# Shaping a nanobody against a winged helix-turn-helix protein

Our target is a winged helix-turn-helix domain-containing protein from Pseudonocardia, and the sequence we use may be just one domain of it. The site combines a partly hydrophobic helical surface with neighbouring loops that expose backbone groups for hydrogen bonding.

The target: MGESGEQRRALTELLAIVGTSKAGDRLPAERRLAEQLGVSRSAVRHALRELSRHELIATRRQAGSFVTAPGPAAVPGAVTSRA

Our starting binder, a nanobody: QVQLQESGGGLVQAGGSLRLSCAGSGRTSGILLLAWFRQAPGKEREFVSSISVVFGIPVYRDSVKGRFTIARDNAANAVYLQMNSLKPEDTAVYYCAARVRGDGGYYWGQGTQVTVSS

Modelled complex:
């Protein structure tokens, strides 16, 4: 699999995690993703940068990458009521 | 901010097909990800499929791969779920959902019922 194919696979896996995760959930570590997918760490790092650039995740130095959380009182209406 | 309206649900025999539609309104320019979830009676809501706006990459739960296809309309704030080779276990209320820039959680539609009979 070429470098662009590795980057696409990493993006696809990360998008699956984002799609199924709750806001604020932590993503798997970069090294773990590279090992699990059989791709270079460079491809995973590229995918993480792309997701962060498009605000699907947030990365904190020394703490990892997270699915972005909602801002305070950001959900309009009652559709997502937890009660 | 974002409202989602599903349509296209109904009753269909096993092996049949349905196409669900989801139209977005309100502040739709910030949508980052569009998704379909489903919930059968007595079960938790489960992820079915998603498509990223910027990357155009579809994602599917394993049990629907090869049978379901998610697509965005290039000209509209709409997403579709083409469901082929339907099985009774696909019976559920299907929800459209969106992640929006600045908001980490999903905005949800009201749901559309899909019933697959044998």
């Amino acid at each position: 699999m070429g470098e662009s194919g590795e980057q696409r696979r990493a993006l696809t896996e990360l998008l699956a995690i984002v799609g199924t995760s709750k806001a604020g959930d932590r993503l798997p570590a970069e090294r773990r993703l590279a090992e699990q997918l059989g791709v270079s760490r460079s491809a995973v790092r590229h995918a993480l940068r792309e997701l962060s650039r498009h605000e699907l995740i947030a990365t904190r130095r020394q703490a990892g990458s997270f699915v972005t959380a909602p801002g305070p009182a950001a959900v309009p209406g009652a559709v997502t009521s937890r009660a | 901010q974002v409202q989602l309206q599903e349509s296209g649900g109904g009753l269909v025999q096993a092996g049949g097909s349905l196409r669900l539609s989801c139209a977005g309104s309100g502040r739709t320019s910030g949508i980052l990800l569009l998704a379909w979830f489903r919930q059968a009676p007595g079960k938790e809501r489960e992820f079915v499929s998603s498509i990223s706006v910027v990357f155009g990459i579809p994602v599917y739960r394993d049990s629907v791969k090869g049978r379901f296809t998610i697509a965005r309309d290039n000209a509209a704030n709409a997403v579709y779920l083409q469901m082929n080779s339907l099985k009774p276990e696909d019976t559920a209320v299907y929800y459209c959902a969106a992640r929006v820039r600045g908001d980490g959680g999903y905005y949800w539609g009201q749901g559309t019922q899909v019933t697959v009979s044998s």

Every structure and every effect on binding that I describe is predicted by computation, with nothing measured. Residues are numbered sequentially along each chain, without an antibody numbering scheme. Each mutant is built on the running best and compared with it.

## CDR3 and the target's loops

We begin in the binder's CDR3 loop with glutamate in place of Tyr106, which hydrogen-bonds to the backbone of target Gly19. The mutant ranks worse. It has no reliable bound arrangement, so we cannot inspect new contacts. Plausibly, a shorter, charged side chain cannot replace tyrosine's ring and hydroxyl.

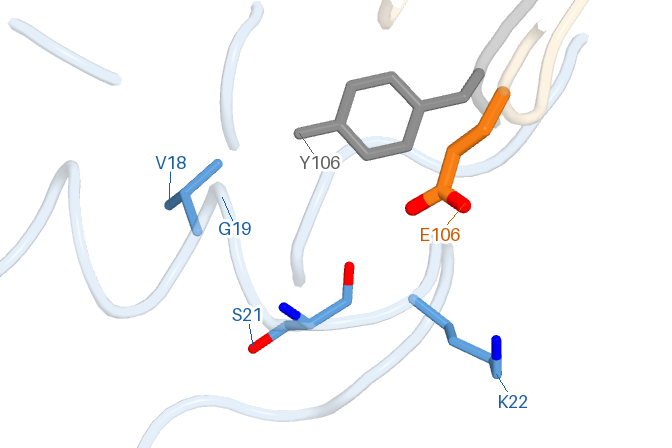
Glutamate (orange) in place of binder Tyr106 (gray), with target Val18, Gly19, Ser21 and Lys22 in blue. Throughout, dashed lines are the polar contacts of just the one model drawn; only those that persist from model to model count as bonds in the text.

Next come glutamate in place of Asp103 and aspartate in place of Gly105. Binder Asp103 grazes target Ala69, Pro70, Gly71 and Ala74, while Gly105 brushes target Ala23 and Pro70. Computed binding goes up, and both edits enter the running best. Contact remains light, Glu103 with target Pro70 and Asp105 with target Ala23, and binder Trp108 stops resting against target Val79. These contacts do not explain the gain, and we cannot credit either edit alone.

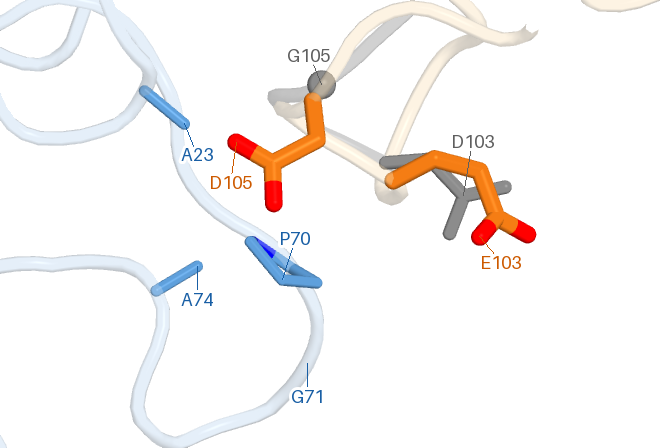
Glutamate in place of binder Asp103 and aspartate in place of Gly105, with target Ala23, Pro70, Gly71 and Ala74.

Now take asparagine in place of Arg99 with histidine in place of Asp105. The arginine hydrogen-bonds to the backbone of target Val18 and Ser21, and the aspartate skims target Ala23. This pair is predicted to weaken binding greatly, and the binder can no longer be placed with confidence. Asparagine may be too short to reach that backbone, although the histidine could also contribute.

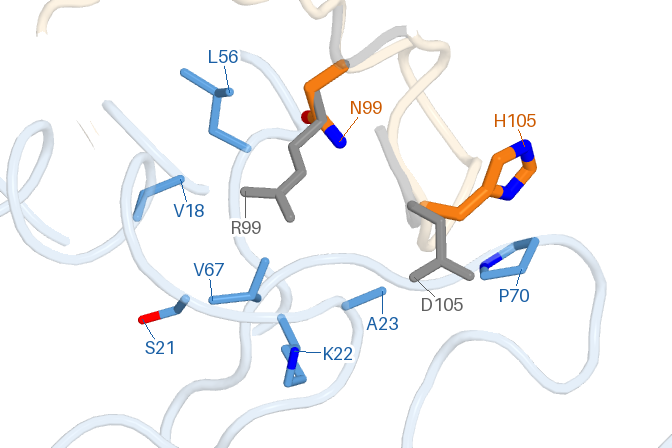
Asparagine in place of binder Arg99 and histidine in place of Asp105, overlaid on the earlier pose near target Val18, Ser21 and Ala23.

## CDR1 and the middle of CDR3

Consider tryptophan in place of Leu32, together with tyrosine in place of Asp105. The leucine, in CDR1, lies against target Glu55 and Leu56, and the aspartate just reaches target Ala23. The result ranks far worse, with no dependable picture of the complex. The large rings may crowd the interface, but we cannot separate their effects.

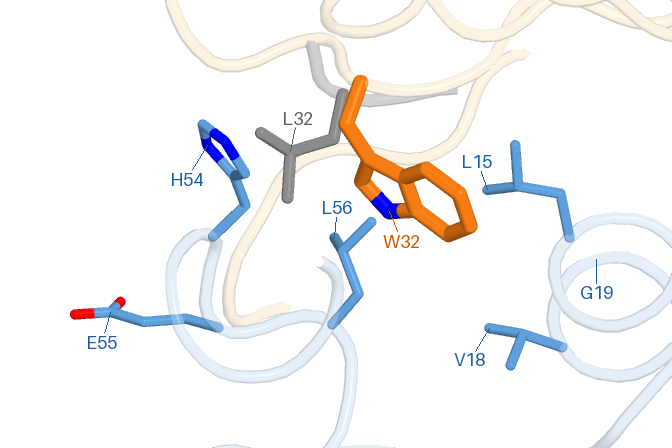
Tryptophan in place of binder Leu32, with target residues including His54, Glu55 and Leu56.

What about isoleucine in place of Gly104, which lightly contacts target Ala23, Thr68, Ala69 and Pro70? This mutant is inferior by the score. Isoleucine only grazes target Ala23, Thr68 and Ala69, though binder Arg99 now leans on target Thr68. The extra bulk buys little packing and probably restricts how the loop can bend.

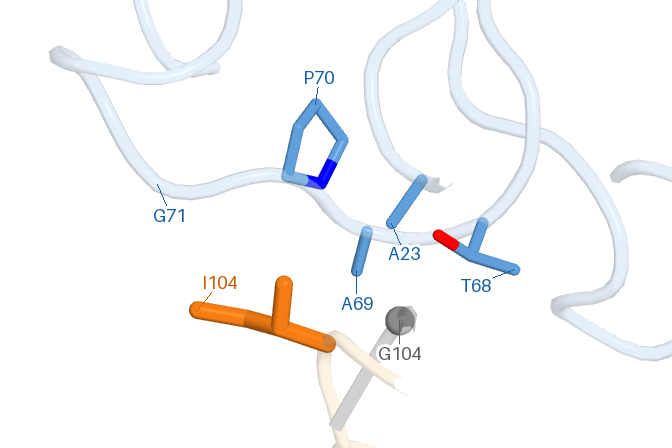
Isoleucine in place of binder Gly104, with target Ala23 and Thr68 through Gly71.

Back in CDR1, we have isoleucine in place of Leu32, the residue resting on target Glu55 and Leu56. The edit is predicted to boost binding, and we carry it forward. Ile32 keeps only the Leu56 contact. Meanwhile, backbone-to-backbone hydrogen bonds appear between binder Gly102 and target Glu55, and between binder Gly104 and target Ala69. Binder Asp105 settles against target Pro70, while binder Arg101 loses its salt bridge to target Glu55. Moving a side-chain branch closer to the backbone seems to let neighbouring CDR3 sit more favorably.

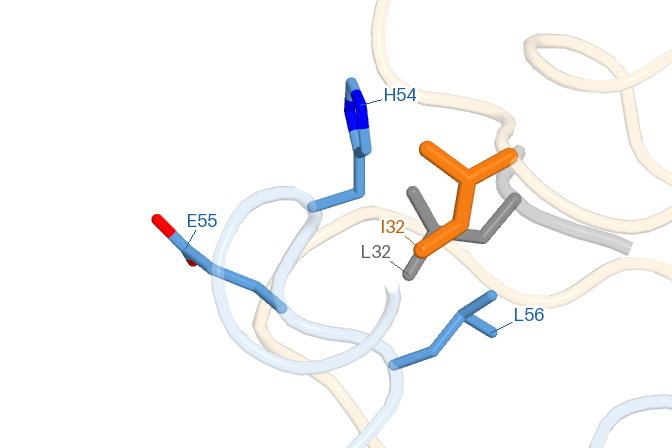
Isoleucine in place of binder Leu32, with target His54, Glu55 and Leu56.

The next mutant has asparagine in place of Gly102, whose backbone now pairs with that of target Glu55. Computed binding goes down sharply. Asparagine does hydrogen-bond to Glu55, but binder Gly104 loses its bond to target Ala69, and binder Asp105 loses both its packing against target Pro70 and a hydrogen bond to the backbone of target Gly71. Accommodating the side chain likely displaces the rest of the loop.

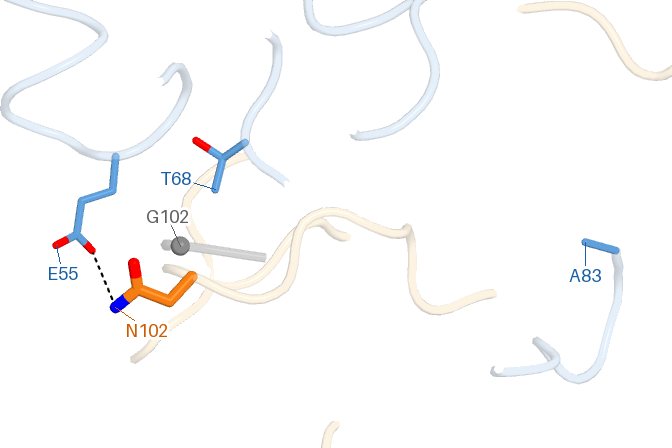
Asparagine in place of binder Gly102, with target Glu55, Thr68 and Ala83.

Then comes serine in place of Gly102, starting from the same backbone bond to target Glu55. It ranks worse, though by less than asparagine. Serine merely brushes target Glu55, Thr68, Ala69 and Pro70, and the same contacts of binder Gly104 and Asp105 disappear. Since even a small side chain costs something, this turn may need glycine's backbone freedom.

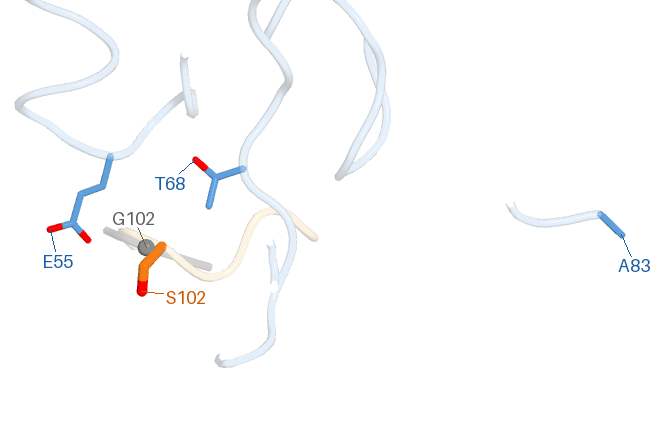
Serine in place of binder Gly102, with target Glu55, Thr68 and Ala83.

Now combine asparagine in place of Gly102 with phenylalanine in place of Gly104. These glycines bond to the backbone of target Glu55 and Ala69, respectively. The combination is predicted to diminish binding severely, and no trustworthy placement emerges. The asparagine is already costly alone, so this mutant cannot tell us what phenylalanine adds.

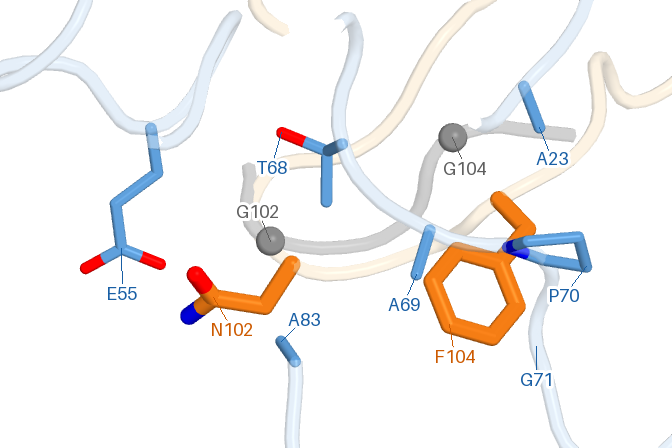
Asparagine in place of binder Gly102 and phenylalanine in place of Gly104, overlaid on the earlier pose near target Glu55 and Thr68 through Gly71.

## CDR2 on the helices, CDR3 alongside

In CDR2, we try leucine in place of Phe55, whose ring nestles among target Leu11, Leu15, Glu50, Leu51 and His54. By the score, this is far inferior. Leucine retains only His54. Binder Arg101 regains its salt bridge to target Glu55, but binder Gly102 and Gly104 lose their backbone bonds, and Asp105 leaves target Pro70. Being hydrophobic is apparently not enough here: the broad ring seems necessary to span the helices.

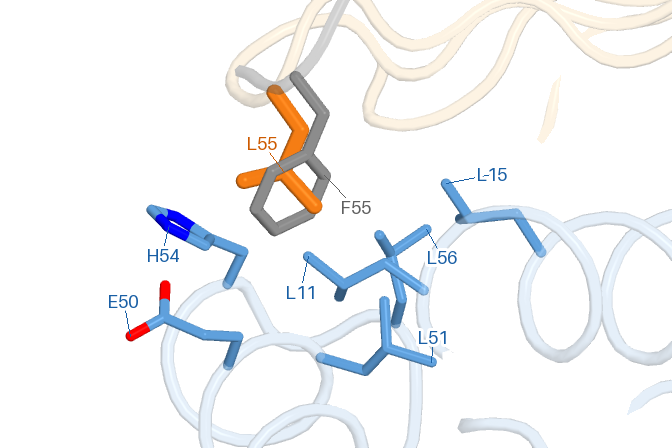
Leucine in place of binder Phe55, with target Leu11, Leu15, Glu50, Leu51, His54 and Leu56.

Another mutant pairs isoleucine in place of Val54 with glutamine in place of Arg101. The valine sits against target His54, and the arginine against target Glu55. It ranks far worse. The new residues keep those contacts, and glutamine adds packing against His54 and a hydrogen bond to its backbone. However, binder Gly104 and Asp105 lose their hold on target Ala69 through Gly71. Those losses may outweigh the local gains, with either edit possibly responsible.

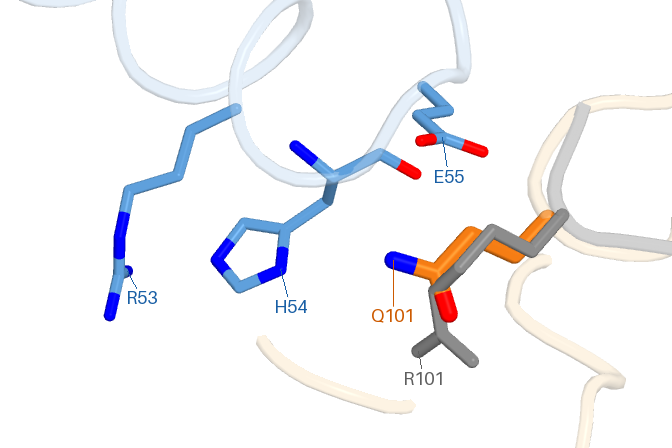
Glutamine in place of binder Arg101, with target Arg53, His54 and Glu55.

Here is phenylalanine in place of Gly104 by itself, replacing the glycine that bonds to the backbone of target Ala69. Predicted binding weakens greatly, and the binder's position becomes uncertain. So this edit is damaging even without asparagine at binder position 102. Taken with the isoleucine result, it suggests that position 104 lacks room for bulk or needs flexibility.

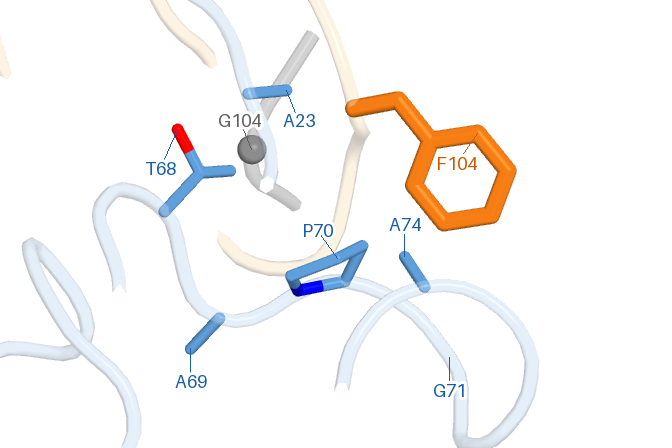
Phenylalanine in place of binder Gly104, with target Ala23, Thr68 through Gly71, and Ala74.

We move to leucine in place of Ile57, plus lysine in place of Arg101. The isoleucine lies along target Arg8, Leu11, Thr12 and Leu15, and the arginine touches target Glu55. Computed binding goes down steeply. Lysine keeps the Glu55 contact, but leucine reaches only Leu11 and Leu15. Binder Phe55 also parts from target Leu15, and the backbone bonds of binder Gly102 and Gly104 vanish. Altered branching may spoil the fit along the helix, though neither edit is tested alone.

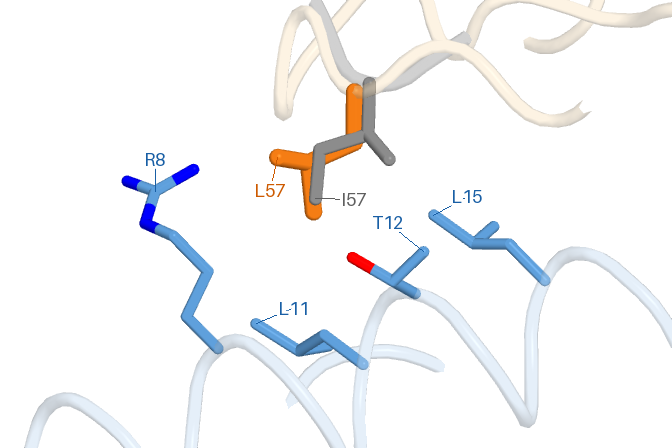
Leucine in place of binder Ile57, with target Arg8, Leu11, Thr12 and Leu15.

Now consider lysine in place of Arg99, the hydrogen-bond partner of the backbone at target Val18 and Ser21. This is predicted to strengthen binding, and the mutant becomes the running best. Lysine preserves those bonds and adds packing against Val18. Binder Tyr106 now presses on target Gly19, and binder Asp105 trades target Pro70 and Gly71 for packing and a backbone hydrogen bond at target Ala23. Binder Gly104 releases target Ala69. A slimmer group that is still long and positive may let CDR3 draw closer to the target's stretch from Val18 to Ala23.

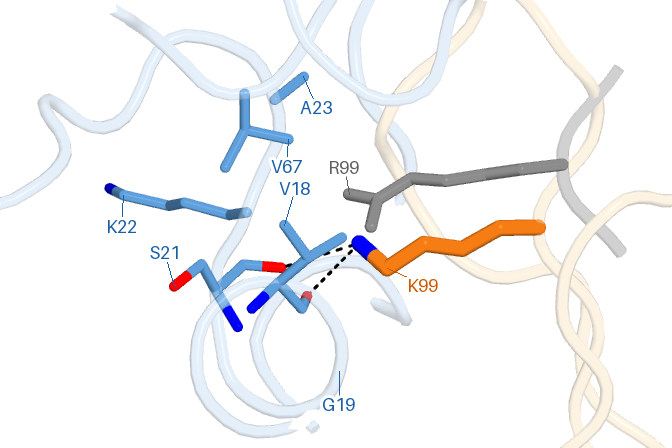
Lysine in place of binder Arg99, with target Val18, Gly19, Ser21, Lys22, Ala23 and Val67.

## The small residues of CDR2

Take aspartate in place of Gly56, a binder residue with no consistent target contact. The mutant ranks worse. Aspartate finds no steady partner either, so contacts offer no explanation. Perhaps glycine helps form the turn between binder Phe55 and Ile57.

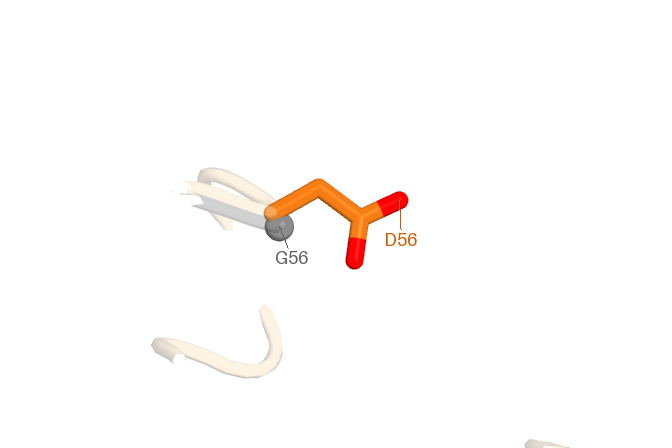
Aspartate in place of binder Gly56, with no target residue near enough to draw.

Nearby, we try alanine in place of Ser52, which rests against target Leu15. The edit is predicted to diminish binding. Alanine still touches Leu15, but binder Phe55 no longer does. The serine hydroxyl may help shape CDR2 so that the ring sits well.

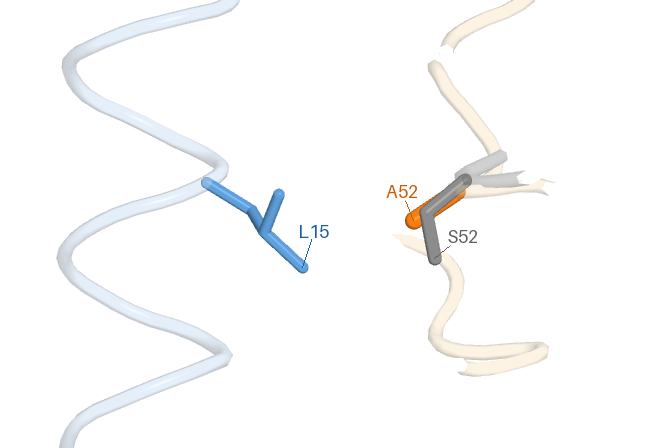
Alanine in place of binder Ser52, with target Leu15.

## The interface as a whole

The overall best is the mutant that introduces lysine in place of Arg99. It also carries isoleucine in place of Leu32, glutamate in place of Asp103 and aspartate in place of Gly105. It ranks far better than the start, and its interface is predicted with confidence.

Its sequence: QVQLQESGGGLVQAGGSLRLSCAGSGRTSGIILLAWFRQAPGKEREFVSSISVVFGIPVYRDSVKGRFTIARDNAANAVYLQMNSLKPEDTAVYYCAAKVRGEGDYYWGQGTQVTVSS

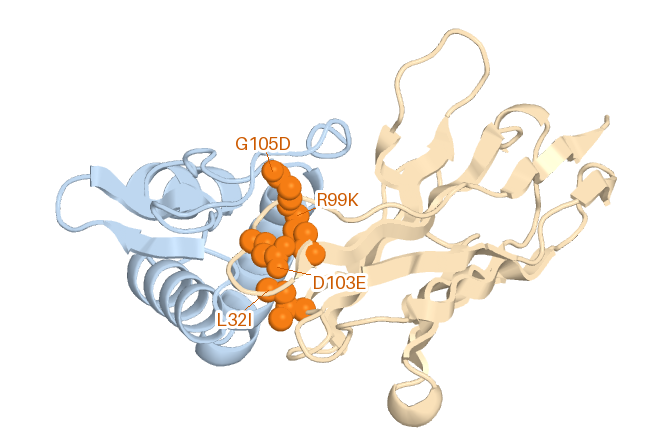
The whole final complex, with the target pale blue, the binder pale orange and side chains that differ from the start as orange spheres.

So what does this target want? On its helices, the predictions favor a closely fitted hydrophobic CDR2, with an aromatic Phe55 flanked by Val54, Ile57 and Val59, covering target Leu11, Leu15 and His54. They favor keeping binder Ser52 and Gly56 too, and in CDR1, isoleucine at position 32 against target Leu56.

Along the target's loops, they favor hydrogen bonds to exposed backbone. That means a long, positive donor at binder position 99, preferably lysine, with tyrosine at 106 and glycines at 102 and 104. Binder Arg101 and the acidic pair Glu103 and Asp105 also belong to the best design, though none is tested alone.

The predictions argue against adding side chains at those glycines, shrinking binder Phe55 or putting an acid at position 106. They also caution against judging an edit by one new hydrogen bond or salt bridge, since contacts elsewhere along CDR3 can be lost in exchange.